Q: The target is an AcrR family transcriptional regulator from Sphingobium vermicomposti, and the binder is a 72-residue minibinder.
Target sequence: MQMLIQHSSGVTMNALITASGLSRKTVYARYPNMSALLLSVLRQMLDFEMAPLVMPEGPDWRRRLRAFIGILLDEMSEPHAHVLRRILLMDSSLFEEVKPRIEQLMVDRYINPLNAFFTDLVERDLIPPQDTMFAAETLMQMVLQEAQRCFFDDGVDKDSSIFVCKVARLICGGLVAGPDMLEP
Starting binder sequence: MSLEEEIKEILKGKVSDEKFEIAMEILELISDAKDDIDPEQFELLVELPLSKFVPSATPEETKKVREVLRRN

Modelled complex:
């Protein structure tokens, strides 16, 4: 039963333990307390979301970036994304080990692919050399702020296309201009 | 009525059997740990698997699940 229906690492771990014939008592003996076991399960849930986002196809790099911003906003607007952000804000010793994992997910899945895309644009001479990591991180913060705004504003129309277009225009303009006229 | 049956009824029509089984395994672990975690931690720990596997669950349905788990 358990192994034949599993679809995530958290469920996979519990199902594998059950299929092995080990009792819950024997599994719990491997962990110093229930909190440690629970954190192990939460870490495995988060690990299933590790795959880097793939930059969408498109006719040119600006449209590809706009499409990516749309996907990013959609994912940041998902219910579990808001719960993870609340965990990051909670002052709790229980979550101390989980917080770095949540932060690593943000980097690995979203920021690093975006930075790699911008780095490739520099290599292709489509934008001037610049701090592409800062551009990626700044874009991420703009999207996180919008996702949070929409979550707390119950009557907001979910047509996000205007926001996505505005952010894409702003970021693309900055990327093309480069850093050289404004000091180090 | 069992814990699983009660939660299934609260979430009726909102989740596939496959996703419900995944969420329920996690919720049972949280229930087993409930005396070792404070109420705010418990709230977030219950909300996380529901938000991932039953994203259509309403805040009221989530609250009912939390109450059932706390009671048992």
């Amino acid at each position: 039963m358990q192994m034949l229906i599993q679809h995530s690492s958290g469920v996979t771990m519990n199902a594998l333990i059950t299929a092995s014939g080990l009792s819950r008592k024997t599994v719990y003996a491997r962990y110093p307390n229930m909190s440690a076991l629970l954190l192990s399960v939460l870490r495995q849930m988060l690990d299933f979301e590790m795959a880097p986002l793939v930059m969408p196809e498109g006719p040119d790099w600006r449209r590809r970036l706009r499409a990516f911003i749309g996907i990013l906003l959609d994912e940041m607007s998902e219910p579990h994304a808001h719960v993870l952000r609340r965990i990051l804000l909670m002052d709790s010793s229980l979550f101390e080990e989980v917080k770095p994992r949540i932060e690593q997910l943000m980097v690995d899945r979203y920021i690093n692919p975006l930075n790699a895309f911008f780095t490739d644009l520099v290599e292709r001479d489509l934008i001037p050399p610049q701090d592409t990591m800062f551009a990626a991180e700044t874009l991420m913060q703009m999207v996180l702020q919008e996702a949070q705004r929409c979550f707390f504003d119950d009557g907001v129309d979910k047509d996000s296309s205007i926001f996505v277009c505005k952010v894409a225009r702003l970021i693309c303009g900055g990327l093309v201009a480069g850093p050289d006229m404004l000091e180090p | 009525m069992s814990l699983e049956e009660e939660i299934k009824e609260i979430l009726k029509g909102k989740v596939s059997d496959e996703k419900f089984e995944i969420a329920m395994e996690i919720l049972e672990l949280i229930s087993d740990a409930k005396d070792d975690i404070d109420p705010e931690q418990f709230e977030l720990l219950v909300e996380l698997p529901l938000s991932k596997f039953v994203p259509s669950a309403t805040p009221e349905e989530t609250k009912k699940v939390r109450e059932v788990l706390r009671r048992n």
Every structure and every binding effect discussed here is a computer prediction, not a measurement. The first mutant carries Glu18→Lys and Glu21→Gln, both on the binder's helix 2. What happens?

A: The predicted effect is neutral, so the parent sequence stays as it is. Neither glutamate has a steady contact with the target, and neither do the lysine and glutamine that replace them. One mutation reverses a charge and the other removes one, but with no target partner at either position, little change is a reasonable result.

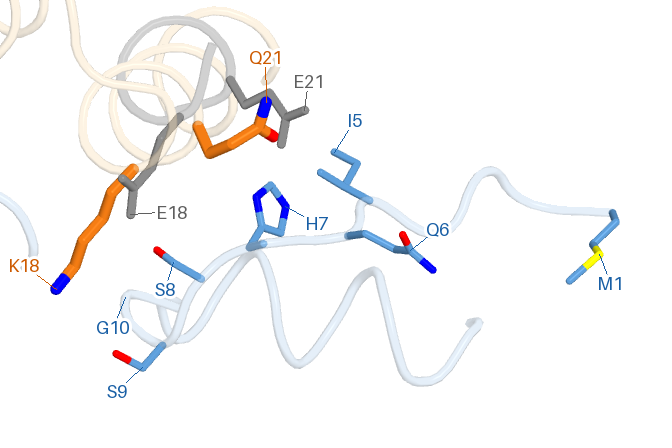
Close-up of Glu18→Lys and Glu21→Gln near target residues Met1 to Gly10, with the old side chains gray, the new ones orange and the target's residues blue. Each close-up shows one of several predicted models, with close polar atoms joined by dashes; the text counts only contacts that most of the models share.

Q: On helix 3, the next mutant combines Glu40→Asp with Glu43→Lys. How does it compare with the parent sequence?

A: It comes out about level: a neutral predicted effect, and neither mutation is kept. Glu40 rests against the target's Met90, and the shorter aspartate only grazes it. Glu43 lightly touches the target's Arg86, while Lys43 has no steady contact, perhaps because two positive charges repel. The modelled pose also shifts. Binder Asp32 loses its salt bridge with target Arg24 and Leu45 leaves Leu42, while Ile22 gains Phe48 and Phe53 gains Met45. These gains may offset the losses.

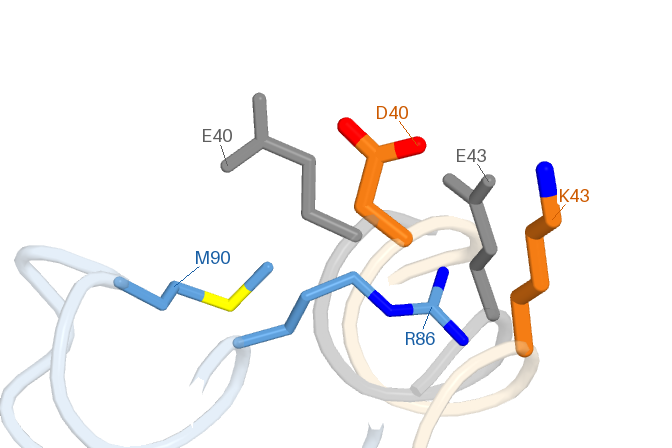
Close-up of Glu40→Asp and Glu43→Lys beside target residues Arg86 and Met90.

Q: Now take Asp32→Ile on helix 2 together with Ser51→Val on helix 3. Both put a nonpolar side chain where a polar one was.

A: The predicted effect is strongly negative, and the parent sequence is unchanged. Asp32 forms a salt bridge with the target's Arg24; Ile32 still lies against that arginine but cannot pair with its charge. Val51 keeps the serine's contacts with Pro79 and His80, and Leu29 even gains Leu37. The lost charge pairing is the likelier cause, though the previous mutant also lost that bridge without a net penalty, and the two mutations are not separated here.

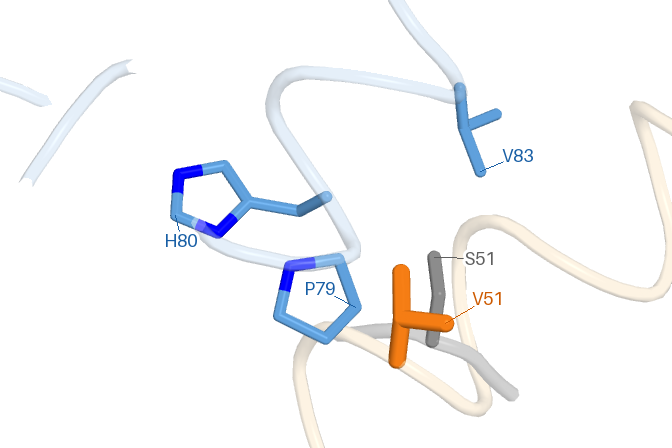
Close-up of Ser51→Val beside target residues Pro79, His80 and Val83.

Q: What about Glu18→Asn on helix 2 with Leu44→Lys on helix 3?

A: Strongly negative is the predicted effect, so neither mutation carries forward. In the parent sequence, Leu44 sits among the target's Arg86, Ile87, Met90 and Phe95. With Lys44, the model no longer settles on a dependable binding arrangement, so there are no new contacts to read. A positive charge suits neither the nonpolar residues nor the nearby arginine, which probably explains the result. Residue 18 had no steady contact to lose, but the pair was tested only together.

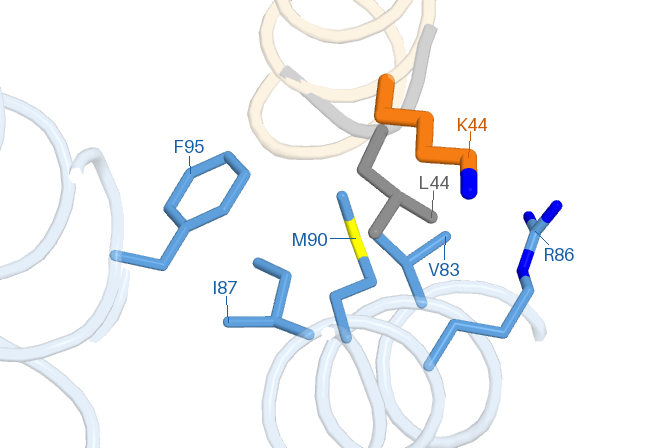
Close-up of Leu44→Lys with target residues Val83, Arg86, Ile87, Met90 and Phe95.

Q: Position 44 changes again, this time Leu44→Trp, alongside Gln41→Thr one helical turn earlier. Does an aromatic side chain fare differently?

A: No, the predicted effect is again strongly negative, and the parent sequence stands. Gln41 hydrogen-bonds to the target's Ser92 and packs against Leu94, while Leu44 fills the same nonpolar pocket as before. The mutant has no reliable modelled placement, so its contacts cannot be compared. Tryptophan is nonpolar enough but much larger than leucine, so crowding is a plausible reason. Threonine's share remains unknown.

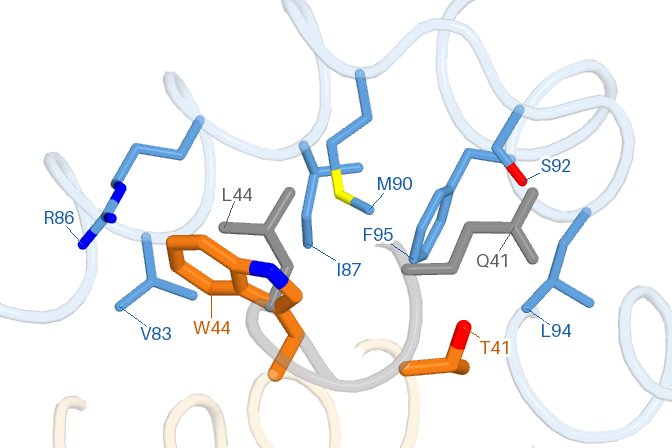
Close-up of Gln41→Thr and Leu44→Trp near target residues Arg86, Met90, Ser92, Leu94 and Phe95.

Q: Consider Ile37→Val, in the loop between helices 2 and 3, with Leu48→Ser on helix 3.

A: This mutant has a negative predicted effect, and both mutations are dropped. Residue 37 grazes the target's Leu94 either way. Leu48, however, packs firmly against Met45, Val83 and Leu84, whereas Ser48 makes only light contacts with Leu42, Met45, Val83 and Ile87. A small polar side chain probably fills this greasy site poorly.

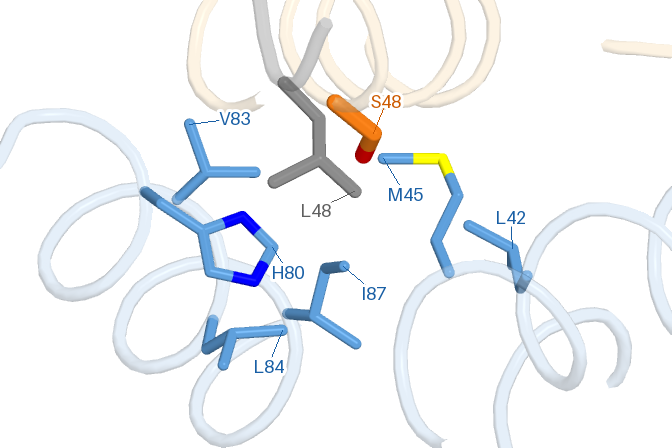
Close-up of Leu48→Ser among target residues Met45, Val83, Leu84 and Ile87.

Q: Would a small but nonpolar residue do better there? The next mutant has Leu48→Ala with Glu18→Gln.

A: The predicted effect is still negative, leaving the parent sequence in place. Ala48 keeps Met45 but loses Val83 and Leu84, which suggests that size matters as well as polarity. Gln18, like Glu18, has no steady contact. The pose moves too: Asp32 loses its bridge to Arg24 and Leu45 loses Leu42, while Ile26 gains Gln44, Leu29 gains Leu37 and Ile37 gains Met34.

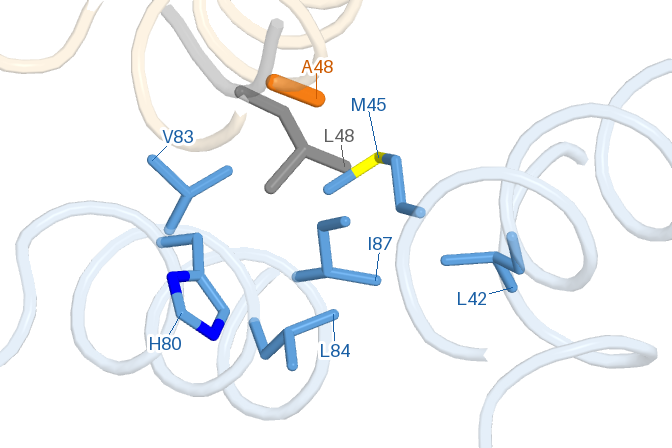
Close-up of Leu48→Ala among target residues Met45, Val83, Leu84 and Ile87.

Q: Next come Leu29→Trp on helix 2 and Leu45→Val on helix 3, one side chain growing and the other shrinking.

A: Overall, the predicted effect is neutral, and the parent sequence is kept. Leu29 touches the target's Tyr28 and Val41; Trp29 keeps both and adds Met13 and Leu37. Val45 retains Leu38 and Phe95 but gives up Leu42. Glu25 also gains Asn14, and Gln41 now packs on Ser92. The extra reach at 29 may be balanced by the smaller side chain at 45, though the contacts cannot prove it.

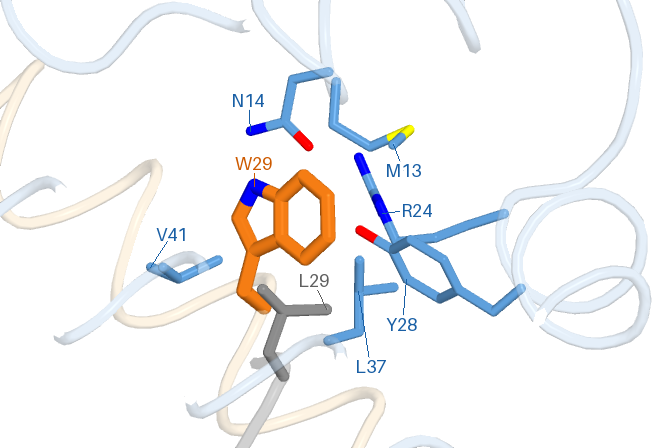
Close-up of Leu29→Trp with target residues Met13, Tyr28, Leu37 and Val41.

Q: A subtler change at 29, Leu29→Ile, is paired with Leu48→Lys. What is the outcome?

A: A strongly negative predicted effect, so the parent sequence does not change. No trustworthy pose emerges, and neither new side chain can be assigned contacts. Leu48 normally packs against Met45, Val83 and Leu84, and a charged lysine is a likely misfit among them. Leucine to isoleucine is a much milder change, but this mutant alone cannot clear it.

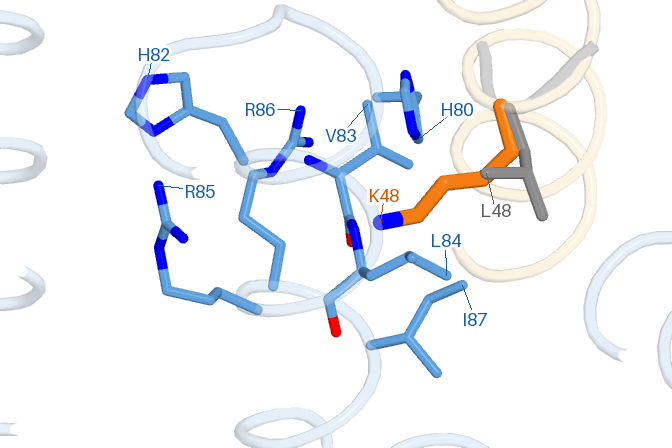
Close-up of Leu48→Lys laid onto the earlier design's pose, near target residues His80, Val83, Leu84 and Ile87.

Q: Leu29→Ile returns, now with Asp36→Glu near the end of helix 2. What changes?

A: The predicted effect is positive, and both mutations enter the parent sequence. Ile29 keeps Val41 and exchanges Tyr28 for Leu37. Asp36 only brushes the target's Met34 and Ser35, whereas Glu36 packs on Met34 and hydrogen-bonds to the backbone of both. The longer acidic side chain may simply reach better. Asp32 also gains packing on Tyr28, and Leu48 gains His80 and Ile87. The credit belongs to the pair.

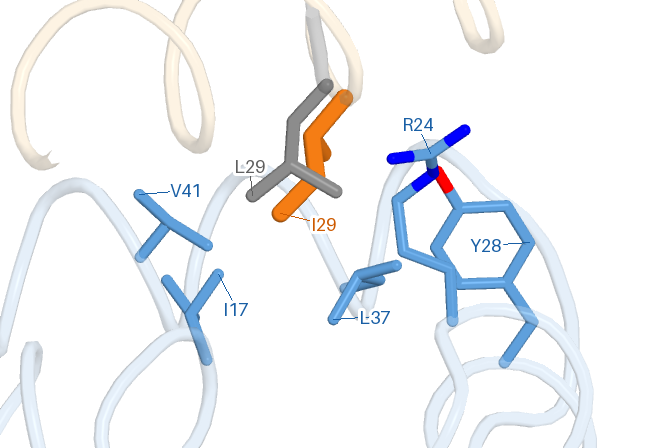
Close-up of Leu29→Ile with target residues Tyr28, Leu37 and Val41.

Q: From that new parent sequence, helix 3 receives Glu43→Arg and Leu45→His.

A: Here the predicted effect is strongly negative, and neither mutation is retained. Leu45 packs against the target's Leu38, Leu42 and Phe95, and Glu43 lightly touches Arg86. The mutant gives no dependable pose. Histidine is more polar than leucine and probably suits that nonpolar patch badly. Arg43 also places positive charge near Arg86, but Lys43 did so earlier with no net penalty, so suspicion falls more on His45.

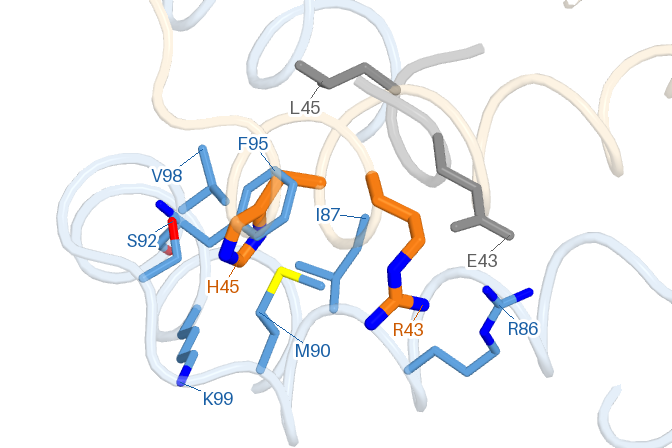
Close-up of Glu43→Arg and Leu45→His laid onto the earlier design's pose, near target residues Arg86, Met90 and Phe95.

Q: What if helix 2 becomes greasier, with Ala33→Leu and Glu36→Ile?

A: The predicted effect is negative, so Ala33 and Glu36 remain. Leu33 keeps Met34 and adds Leu37 and Leu38, while Ile36 still packs on Met34 but cannot make the glutamate's hydrogen bonds to the backbone of Met34 and Ser35. Ile22 gains Phe48; Leu48 loses Ile87, and Ser51 loses a hydrogen bond to His80. The lost polar contacts may outweigh the added packing, but the two mutations are not isolated.

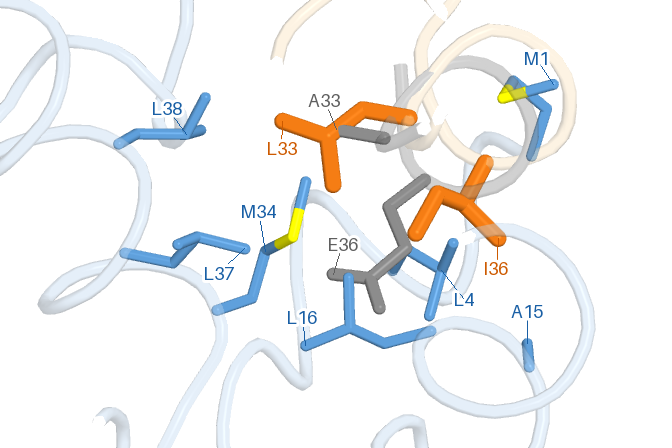
Close-up of Ala33→Leu and Glu36→Ile, with the old binder laid onto the new pose, near target residues Met34, Leu37 and Leu38.

Q: Another mutant pairs Glu25→Asn on helix 2 with Ser51→Ala on helix 3.

A: Its predicted effect is positive, and the parent sequence now includes Asn25 and Ala51. Asn25 packs on the target's Ile17 just as Glu25 did. Ala51 keeps Pro79 and His80 but gives up the serine's hydrogen bond to His80. Elsewhere, Pro49 gains Met45, while Lys52 and Phe53 both gain Phe48. Against that, Glu36 loses its hydrogen bond to the backbone of Met34, and Leu48 loses His80 and Ile87. The new packing may help, but the contacts do not show which mutation matters.

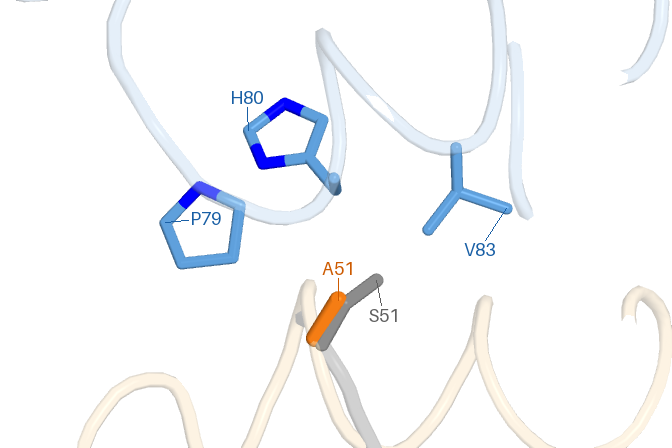
Close-up of Ser51→Ala beside target residues Pro79, His80 and Val83.

Q: Proline moves around in the next one: Gln41→Pro on helix 3, and Pro55→Ala in the loop after it.

A: The predicted effect is neutral, so both original residues stay. Gln41 hydrogen-bonds to Ser92 and packs on Phe95; Pro41 loses that bond but packs on Met90, Leu94 and Phe95. Ala55 merely grazes Pro79, where Pro55 packs. Asp32 loses its contacts with Arg24 and Tyr28, while Ile37 gains Leu94, Leu45 gains Leu38 and Leu48 gains His80. Added nonpolar contact may compensate for the lost polar ones.

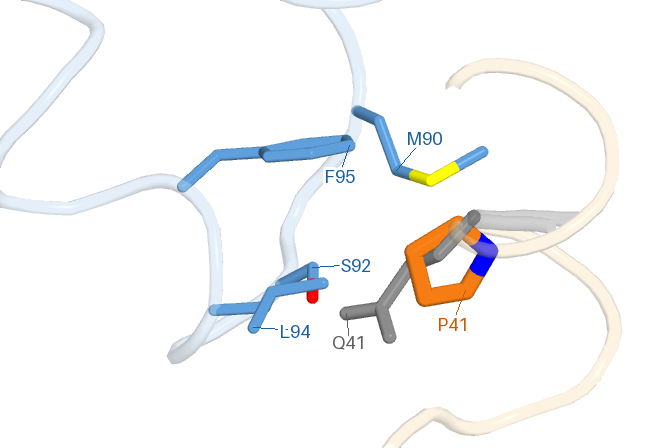
Close-up of Gln41→Pro near target residues Met90, Ser92, Leu94 and Phe95.

Q: Now Lys19→Arg on helix 2 joins Glu40→Met on helix 3. Where does that lead?

A: To a positive predicted effect, with both mutations carried forward. Lys19 only skims the target's Glu49, whereas Arg19 forms a salt bridge with it. Met40 packs on Met90 as Glu40 did, but offers a nonpolar side chain to a nonpolar neighbor. Lys52 also gains a hydrogen bond to the backbone of Met45. Better matching of charge and polarity is a sensible inference, though the two contributions are not separated.

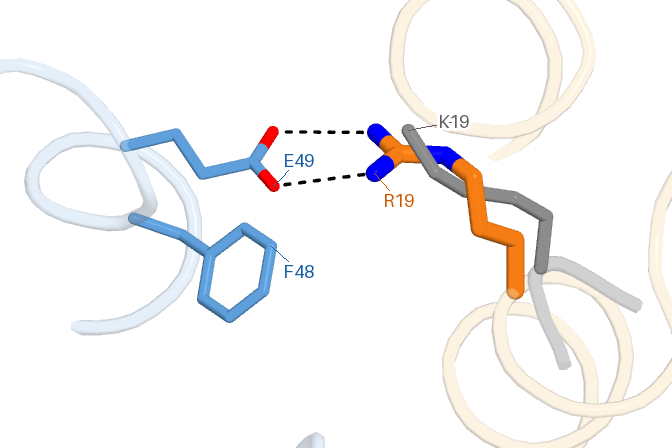
Close-up of Lys19→Arg beside target residues Phe48 and Glu49.

Q: Does a similar lysine-to-arginine change work at 52? This mutant has Lys52→Arg and Ile26→Phe.

A: Not in this pairing: the predicted effect is negative, and the parent sequence is unchanged. Arg52 gains a salt bridge with Glu49 and keeps a hydrogen bond to the backbone of Phe48, but loses the one to Met45 and its packing on Met45 and Phe48. Phe26 keeps Val41 and Met45, adds Gln44 and loses Ile17. Asn25 gains Asn14 and Ile29 gains Met13, while Ile22 loses Ile17. The lost packing may outweigh the new charge pair.

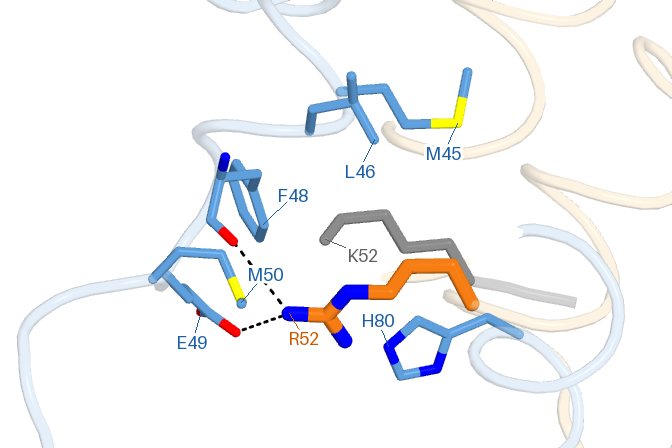
Close-up of Lys52→Arg near target residues Met45, Phe48, Glu49 and His80.

Q: And Arg19→His with Pro55→Val?

A: The predicted effect is strongly negative; Arg19 and Pro55 stay. His19 loses the salt bridge with Glu49 and has no steady contact, and Val55 loses Pro79. Lys52 also gives up its hydrogen bonds to the backbone of Met45 and Phe48, and Ile22 loses Ile17. Gains at Gln41, Leu45 and Leu48 do not make up for this. Histidine is shorter than arginine and less reliably charged, a likely weakness opposite a glutamate. Weakened contact at 55 was tolerated earlier, but valine's share is still open.

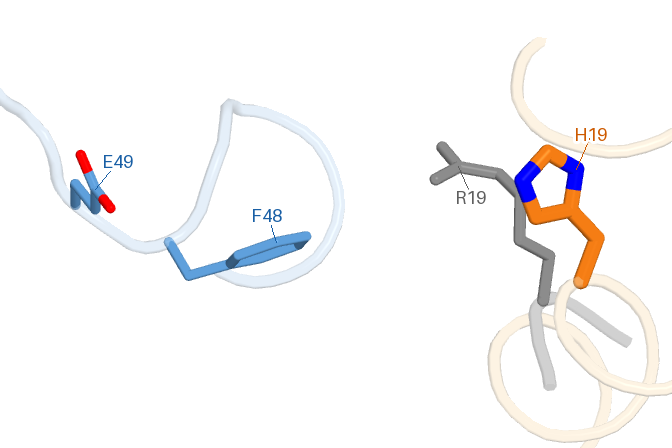
Close-up of Arg19→His beside target residues Phe48 and Glu49.

Q: Which sequence is the best overall, and how does it compare with the start?

A: It is the parent sequence carrying Lys19→Arg, Glu25→Asn, Leu29→Ile, Asp36→Glu, Glu40→Met and Ser51→Ala. Against the starting binder, its predicted effect is strongly positive, and its modelled interface is confident.
Final binder sequence: MSLEEEIKEILKGKVSDERFEIAMNILEIISDAKDEIDPMQFELLVELPLAKFVPSATPEETKKVREVLRRN

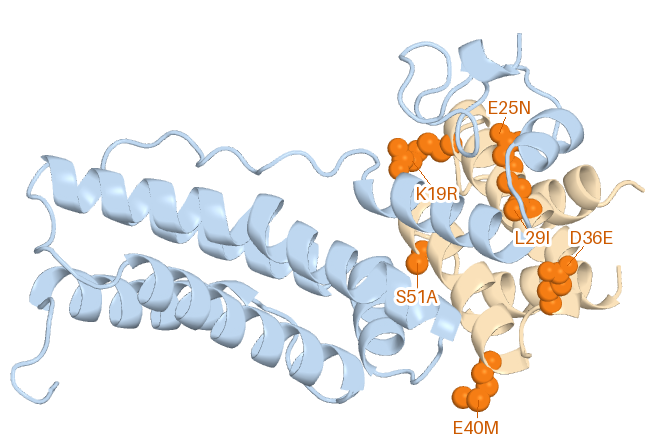
The whole final complex, with the target pale blue, the binder pale orange and the side chains that differ from the start shown as orange spheres.

Q: What does this target want from a binder?

A: The predictions favor a nonpolar core with charges matched around it. On helix 3, Leu44 and Leu48 are the clearest anchors. Every mutant that changes either one does worse: lysine or tryptophan at 44, and serine, alanine or lysine at 48. Both positions favor a leucine-sized nonpolar side chain, although each was changed alongside another residue. Position 45 also favors a nonpolar side chain; valine appears in a neutral mutant, histidine in a strongly negative one.

On helix 2, Ile22, Ile26 and Ile29 supply nonpolar contacts. Position 29 has some freedom, since tryptophan appears in a neutral mutant and isoleucine in the final sequence. Ala33 packs well while small, and enlarging it brought no demonstrated benefit.

Around this core, the predictions favor arginine at 19 facing Glu49, an acid at 32 near Arg24, and glutamate at 36 near Met34. The bridge at 32 is not indispensable, because some neutral mutants lose it. Glu47 also pairs with Arg86 in the final model, but was never varied. Lysine at 52 looks preferable to arginine, and methionine at 40 suits Met90, both with the doubt that comes from paired mutations.

What to avoid is charge or strong polarity in the nonpolar core, side chains too small or too bulky for it, and loss of charge opposite Glu49. Counting contacts is not enough: some mutants gain several and still have a negative predicted effect.